Researcher: This site asks a binder to cover exposed nonpolar side chains while also satisfying the acidic and basic groups around them. It lies on a mostly helical surface of a TraR/DksA family transcriptional regulator from Kineococcus.

The target sequence is: MDTDTARERLLSMQRDLQATIDDLTARLESGSTPDAAEGGQDTGDLGAHEQQAMENEGLLEGARRRLDSVADALKRIEAGTYGLSVVSGEPIPAERLEAYPDAATLVTERL

The starting minibinder, 73 residues long, is: SNLYSLSEDEKRQVEELVEYFGDNPEYAEYYIKVVEKIRKNPPSEKELKLLLRAYNIEFDSFLVMLKKLKENQ

Co-folded model of the target and the binder:
Amino acid sequence: MDTDTARERLLSMQRDLQATIDDLTARLESGSTPDAAEGGQDTGDLGAHEQQAMENEGLLEGARRRLDSVADALKRIEAGTYGLSVVSGEPIPAERLEAYPDAATLVTERL
Amino acid sequence: SNLYSLSEDEKRQVEELVEYFGDNPEYAEYYIKVVEKIRKNPPSEKELKLLLRAYNIEFDSFLVMLKKLKENQ
């Protein structure tokens, strides 16, 4: 995958992740008071509300981590080091970059 | 049994593919949820892109994952 294609994918990911973060942040801020949906409901609704809140918190945390990874990958494109492991400097396999254009390490490397 | 739920073998295959590509393990759960939703209500391409975005999955990444899953059949 050439760096122009990688840049376009990473920029699109960045826009989508930012929109996701904004949406989830807004839902968690106002959704912390979904009392209109909760009012007059029983104990089962409390459990469903807690499960949804935990899922949204997990998605928000994951989106923020991925956005950081995407931003770092864009910096590597600008620095001319895209496609090299930040741990070893070895080339990251093209198949891995095609799946994850923000990949920063080889599969065998731990961060 | 729910016809739209992934079997345990299917869930394991998704987990193995996420590990193979070196993604965060929690993404296996997201991929599983997406596939289950697709089985229940097959989406248009536009709807699929929106669904994947809600789970922080890039559309092209999903296509690579599906291609690899098919090759493993």

Modeller: Every structure and outcome here is a computational prediction, and none comes from an assay. The target offers nonpolar surface at M13, L17, L59, A63, A99 and Y100, among charged residues such as R9, E55, R65, R66 and E95. Each step alters the best design so far, the incumbent, and is compared with it.

Researcher: Is the N56L variant a stronger binder than the start, or a weaker one?

Modeller: A stronger one, by prediction, so it becomes the incumbent. In a binder loop, N56 lies against target L17 and A63 and hydrogen bonds to the backbone of L59. Leucine gives up that bond and settles against L59, G62 and A63, while binder Y27 gains packing with target R66 and Y100. The small G62 and A63 probably leave a shallow hollow that suits leucine.

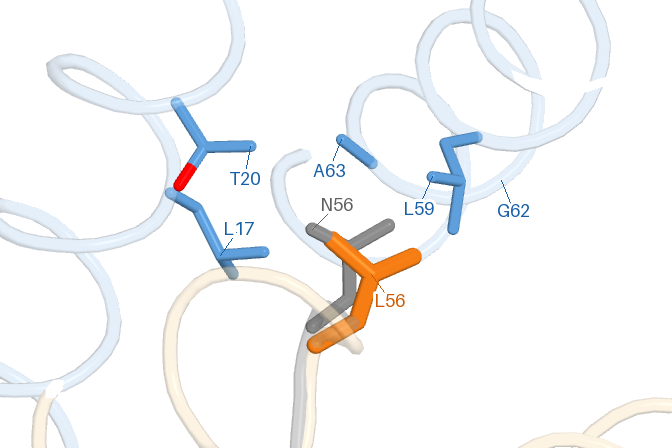
N56L, with the old side chain in gray, the new one in orange, and target L17, T20, L59, G62 and A63 in blue. The close-ups each come from a single predicted structure, whose polar contacts are dashed; the text counts only contacts that most of the models share.

Researcher: Would D23M outcompete the incumbent for the target?

Modeller: Plausibly yes, by a large predicted margin, and the change is kept. In the starting design, this loop aspartate pairs with target R66 and touches Y100, but in the incumbent it only grazes R96 and T105. Methionine rests on target A99 and Y100, although binder F21 loses its contact with Y100. Trading a poorly used charge for nonpolar packing likely explains the gain.

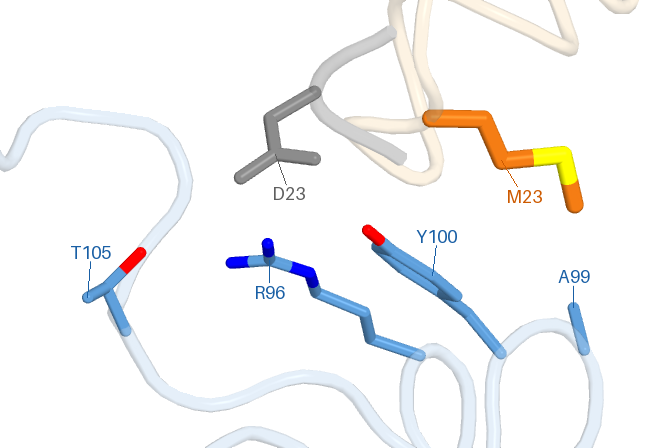
D23M beside target R96, A99, Y100 and T105.

Researcher: How would E58I change the binder's engagement with the target?

Modeller: It greatly weakens predicted engagement. Binder E58, in a loop, forms a salt bridge with target R9 and leans on M13. With isoleucine, the binder has no reliable placement. Isoleucine could in principle cover methionine but cannot pair with arginine, so the lost charge is a likely cause.

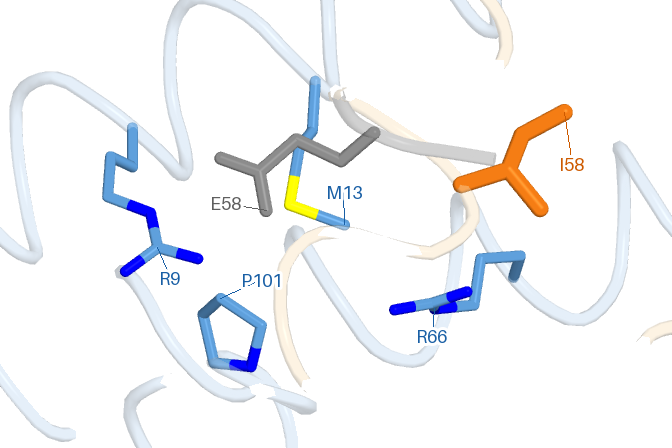
E58I laid onto the earlier design's pose, with target R9, M13, R66 and P101.

Researcher: Would Y30D strengthen the binder's grip?

Modeller: No, it weakens the modelled grip. Y30, on binder helix 2, covers target L59, whereas aspartate finds no lasting partner. Binder E26 also loses its salt bridge to target R65, and binder L56 exchanges target G62 for T20. A short, charged side chain seems a poor cover for leucine.

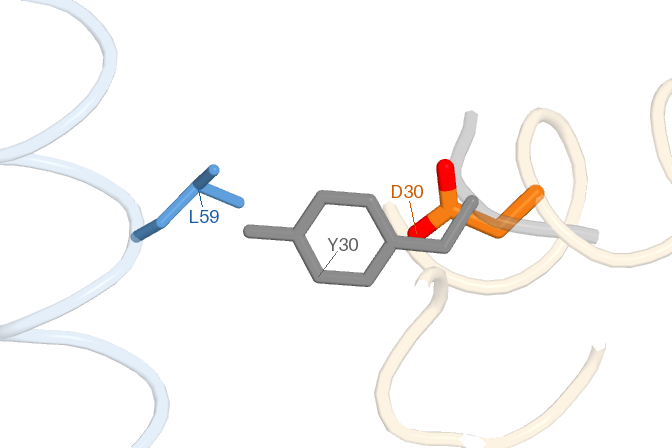
Y30D beside target L59.

Researcher: Which better describes L56G, stronger or weaker than the incumbent?

Modeller: Far weaker, in the prediction. Glycine removes the side chain that lies across target L59, G62 and A63, and no dependable bound arrangement emerges. Lost packing and a looser binder loop may both contribute.

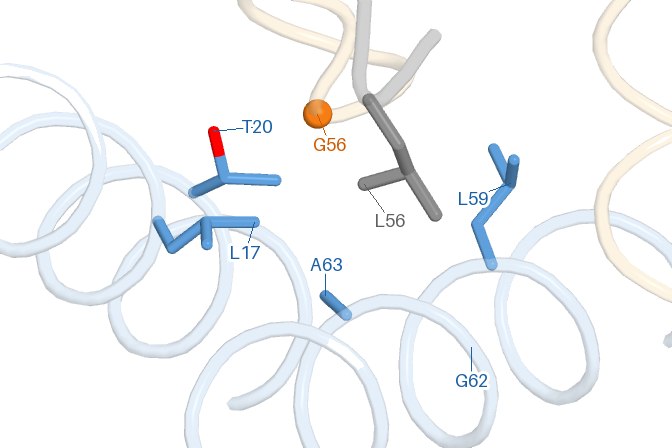
L56G with target L17, T20, L59, G62 and A63.

Researcher: Would Y55R beat the incumbent to the target?

Modeller: No, it is expected to lose heavily. Y55, on binder helix 3, only brushes target E55, and the arginine variant cannot be placed with confidence. So slight a contact doesn't explain the loss. The ring may instead support the binder's own structure near the loop carrying L56 and E58.

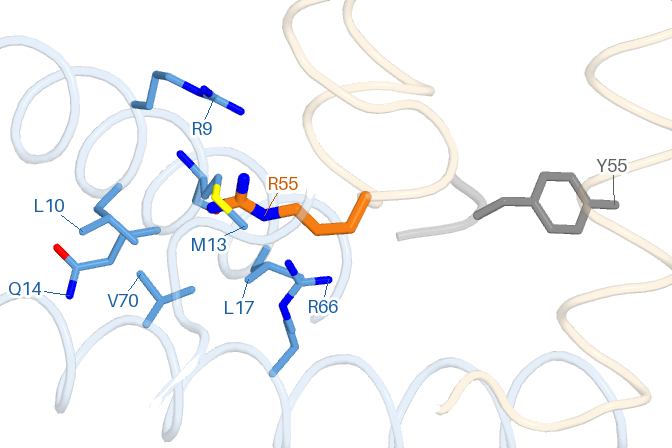
Y55R laid onto the earlier design's pose, with target R9, L10, M13, Q14, L17, R66 and V70.

Researcher: What would F21L do to engagement?

Modeller: It weakens computed engagement. F21, on binder helix 1, lies against target E95 and A99 and makes a backbone hydrogen bond with R96. Leucine keeps that bond and the E95 contact but loses A99. Binder S61 picks up packing there, which apparently does not replace the reach of the ring.

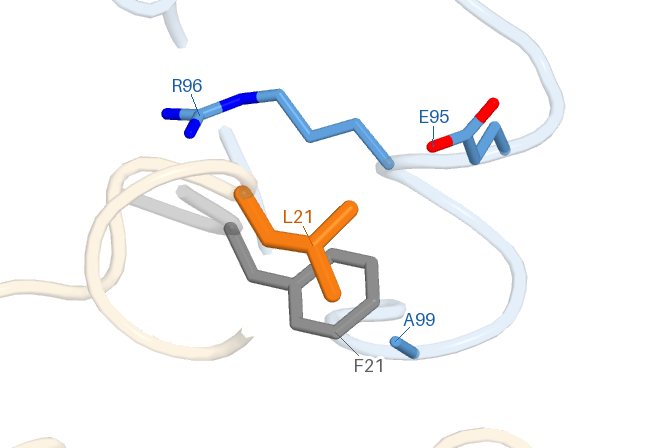
F21L beside target E95, R96 and A99.

Researcher: Would R53Y tighten the binder's hold?

Modeller: No, the predicted hold is much weaker. R53, on binder helix 3, rests against target D16 and has a backbone hydrogen bond with T20. The tyrosine variant has no trustworthy pose. A flexible, positive side chain probably suits the surface around D16 better than a rigid ring, though no salt bridge appears there.

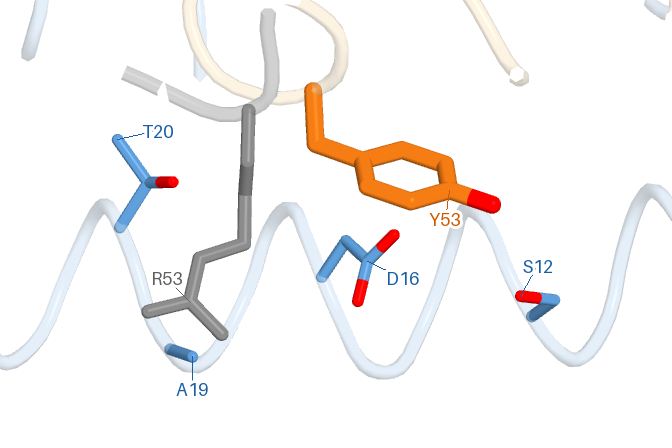
R53Y laid onto the earlier design's pose, with target S12, D16, A19 and T20.

Researcher: Does E58G make a stronger binder or a weaker one?

Modeller: A much weaker one, as modelled. Glycine can supply neither the salt bridge to target R9 nor the packing against M13, and the binder's position becomes uncertain. Since isoleucine also fares badly, bulk alone seems insufficient here, which points to glutamate's charge and reach.

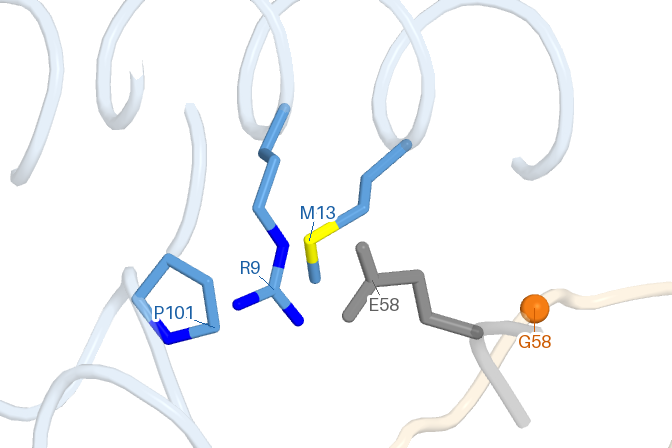
E58G with target R9, M13 and P101.

Researcher: Would V64L outcompete the incumbent?

Modeller: Plausibly not; they look evenly matched in the prediction, so valine stays. From binder helix 4, either side chain touches target E98 and A99. The extra carbon reaches no new partner, which may be why it adds nothing.

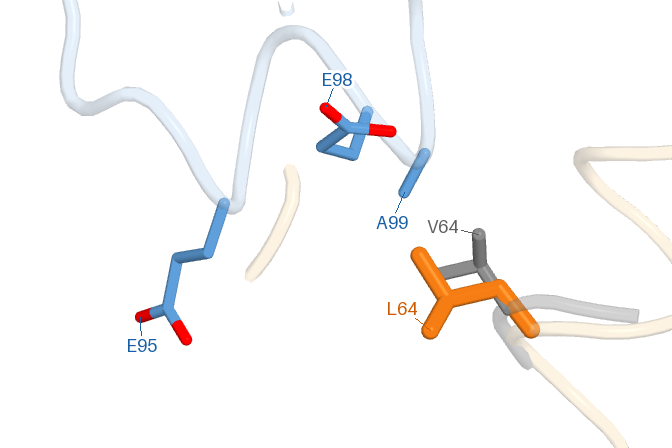
V64L beside target E95, E98 and A99.

Researcher: How would Y55N affect engagement?

Modeller: Predicted engagement falls sharply. Tyrosine's glancing contact with target E55 gives way to a complex with no well-defined arrangement, and again the contacts don't account for it. Neither a long cation nor a small amide substitutes, which is consistent with a structural role for the ring.

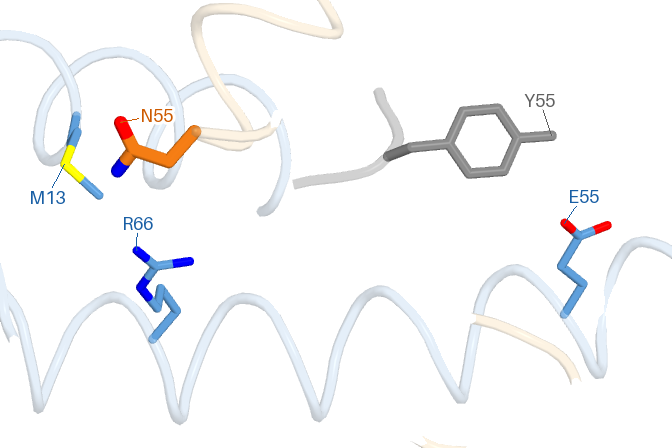
Y55N laid onto the earlier design's pose, with target M13, E55 and R66.

Researcher: Would V35L strengthen the grip?

Modeller: Yes, it strengthens computed binding, and it joins N56L+D23M in the incumbent. Position 35 is on binder helix 2, where neither valine nor leucine keeps contact with the target, so the interface offers no explanation. Leucine favors helices more than valine does and might steady the binder's fold.

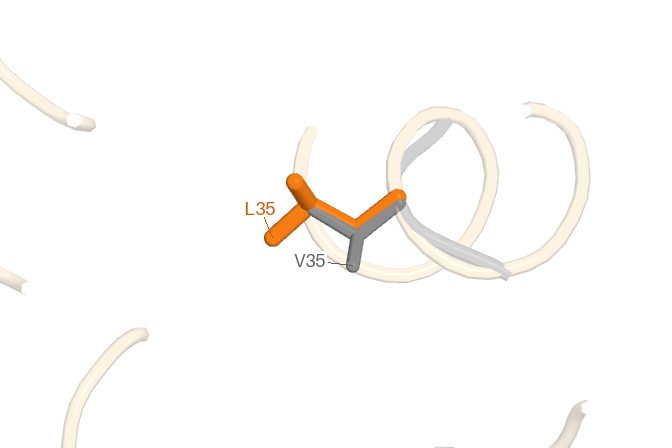
V35L, with no target residue close enough to be drawn.

Researcher: Is Y30G stronger or weaker than this incumbent?

Modeller: Weaker, by prediction. Glycine gives up the packing against target L59. The hydrogen bonds from binder Y27 to target R66 and from binder R53 to target T20 go too, as does the salt bridge from binder K33 to target E55, while binder L56 gains contact with T20. The ring seems to help seat the wider interface.

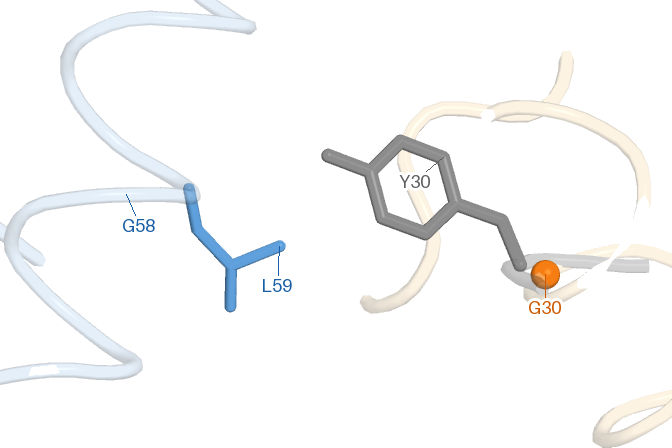
Y30G beside target G58 and L59.

Researcher: Would Y30V win against the incumbent?

Modeller: No, it is predicted to lose by a wide margin. Valine also fails to hold target L59. Binder K33 and R53 again lose their bonds to target E55 and T20, and binder L56 again touches T20. Being nonpolar is apparently not enough without tyrosine's reach. The contacts don't show why the penalty is larger than for glycine.

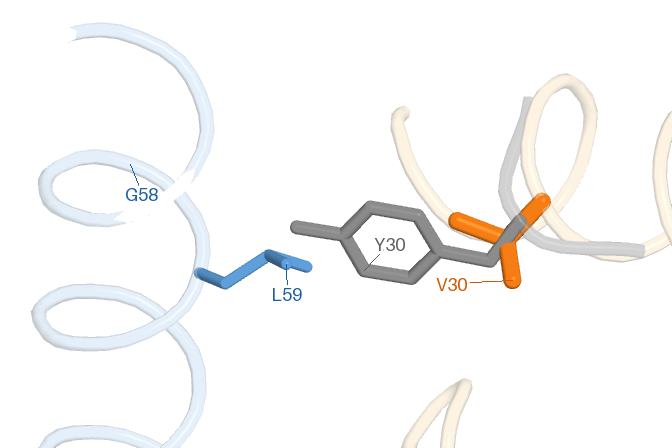
Y30V beside target G58 and L59.

Researcher: How would Y20K change engagement?

Modeller: It leaves modelled engagement about the same, so tyrosine stays. On binder helix 1, Y20 lies against target E95 and hydrogen bonds to it, whereas lysine forms a salt bridge with it. These look like comparable ways to satisfy the same carboxylate.

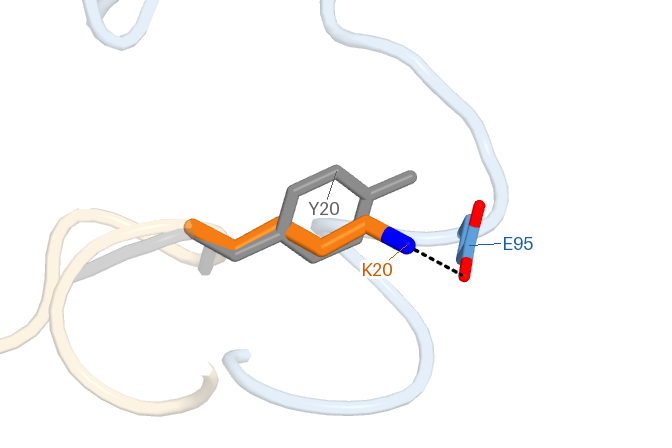
Y20K beside target E95.

Researcher: Would L56F give a firmer grip?

Modeller: No, the predicted grip weakens. Phenylalanine keeps leucine's contacts with target L59, G62 and A63 and also reaches L17. Touching more of the target need not mean fitting it better: the broad, rigid ring may sit less comfortably in this hollow.

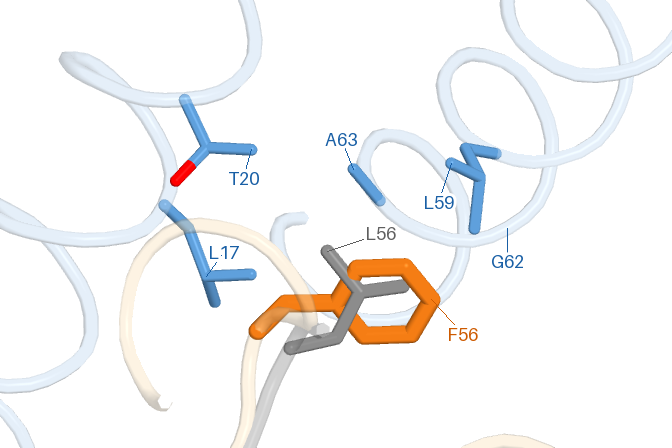
L56F with target L17, T20, L59, G62 and A63.

Researcher: Which design ranks best overall?

Modeller: N56L+D23M+V35L. Its predicted binding is far better than that of the start, and its interface is modelled with confidence.

Its sequence is: SNLYSLSEDEKRQVEELVEYFGMNPEYAEYYIKVLEKIRKNPPSEKELKLLLRAYLIEFDSFLVMLKKLKENQ

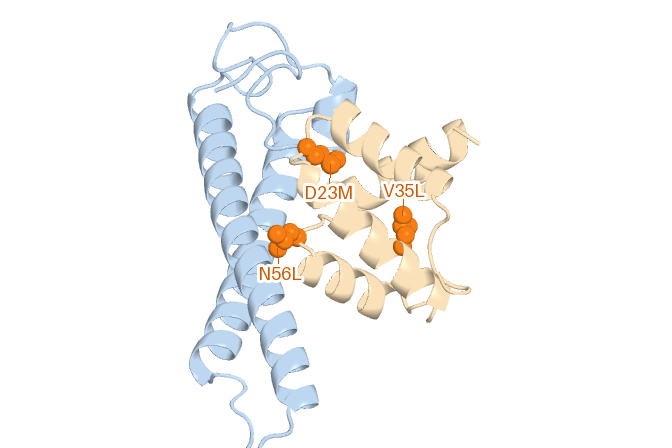
The whole final complex, with the target in pale blue, the binder in pale orange, and the side chains of N56L+D23M+V35L as orange spheres.

Researcher: What does this target want from a binder?

Modeller: The predictions favor nonpolar side chains matched in shape to two patches. Around target L59, G62 and A63, they favor leucine at binder position 56 and tyrosine's long ring at 30. Around target A99 and Y100, they favor methionine at 23 and phenylalanine at 21, with either valine or leucine at 64.

They also favor polar partners around those patches, notably binder E58 against target R9 and binder R53 beside target D16. Either tyrosine or lysine at binder position 20 serves target E95. The best design retains salt bridges from binder E26, K33, D60 and K68 to target R65, E55, R9 and E95 respectively, though no step tests them individually. Binder Y55 and L35 are preferred despite little or no direct contact.

The changes to avoid, on these predictions, are glycine at 30, 56 or 58, smaller side chains in place of the rings at 21 and 30, and rings at 53 or 56. They also disfavor aspartate at 23, arginine or asparagine at 55, and loss of the acidic side chain at 58.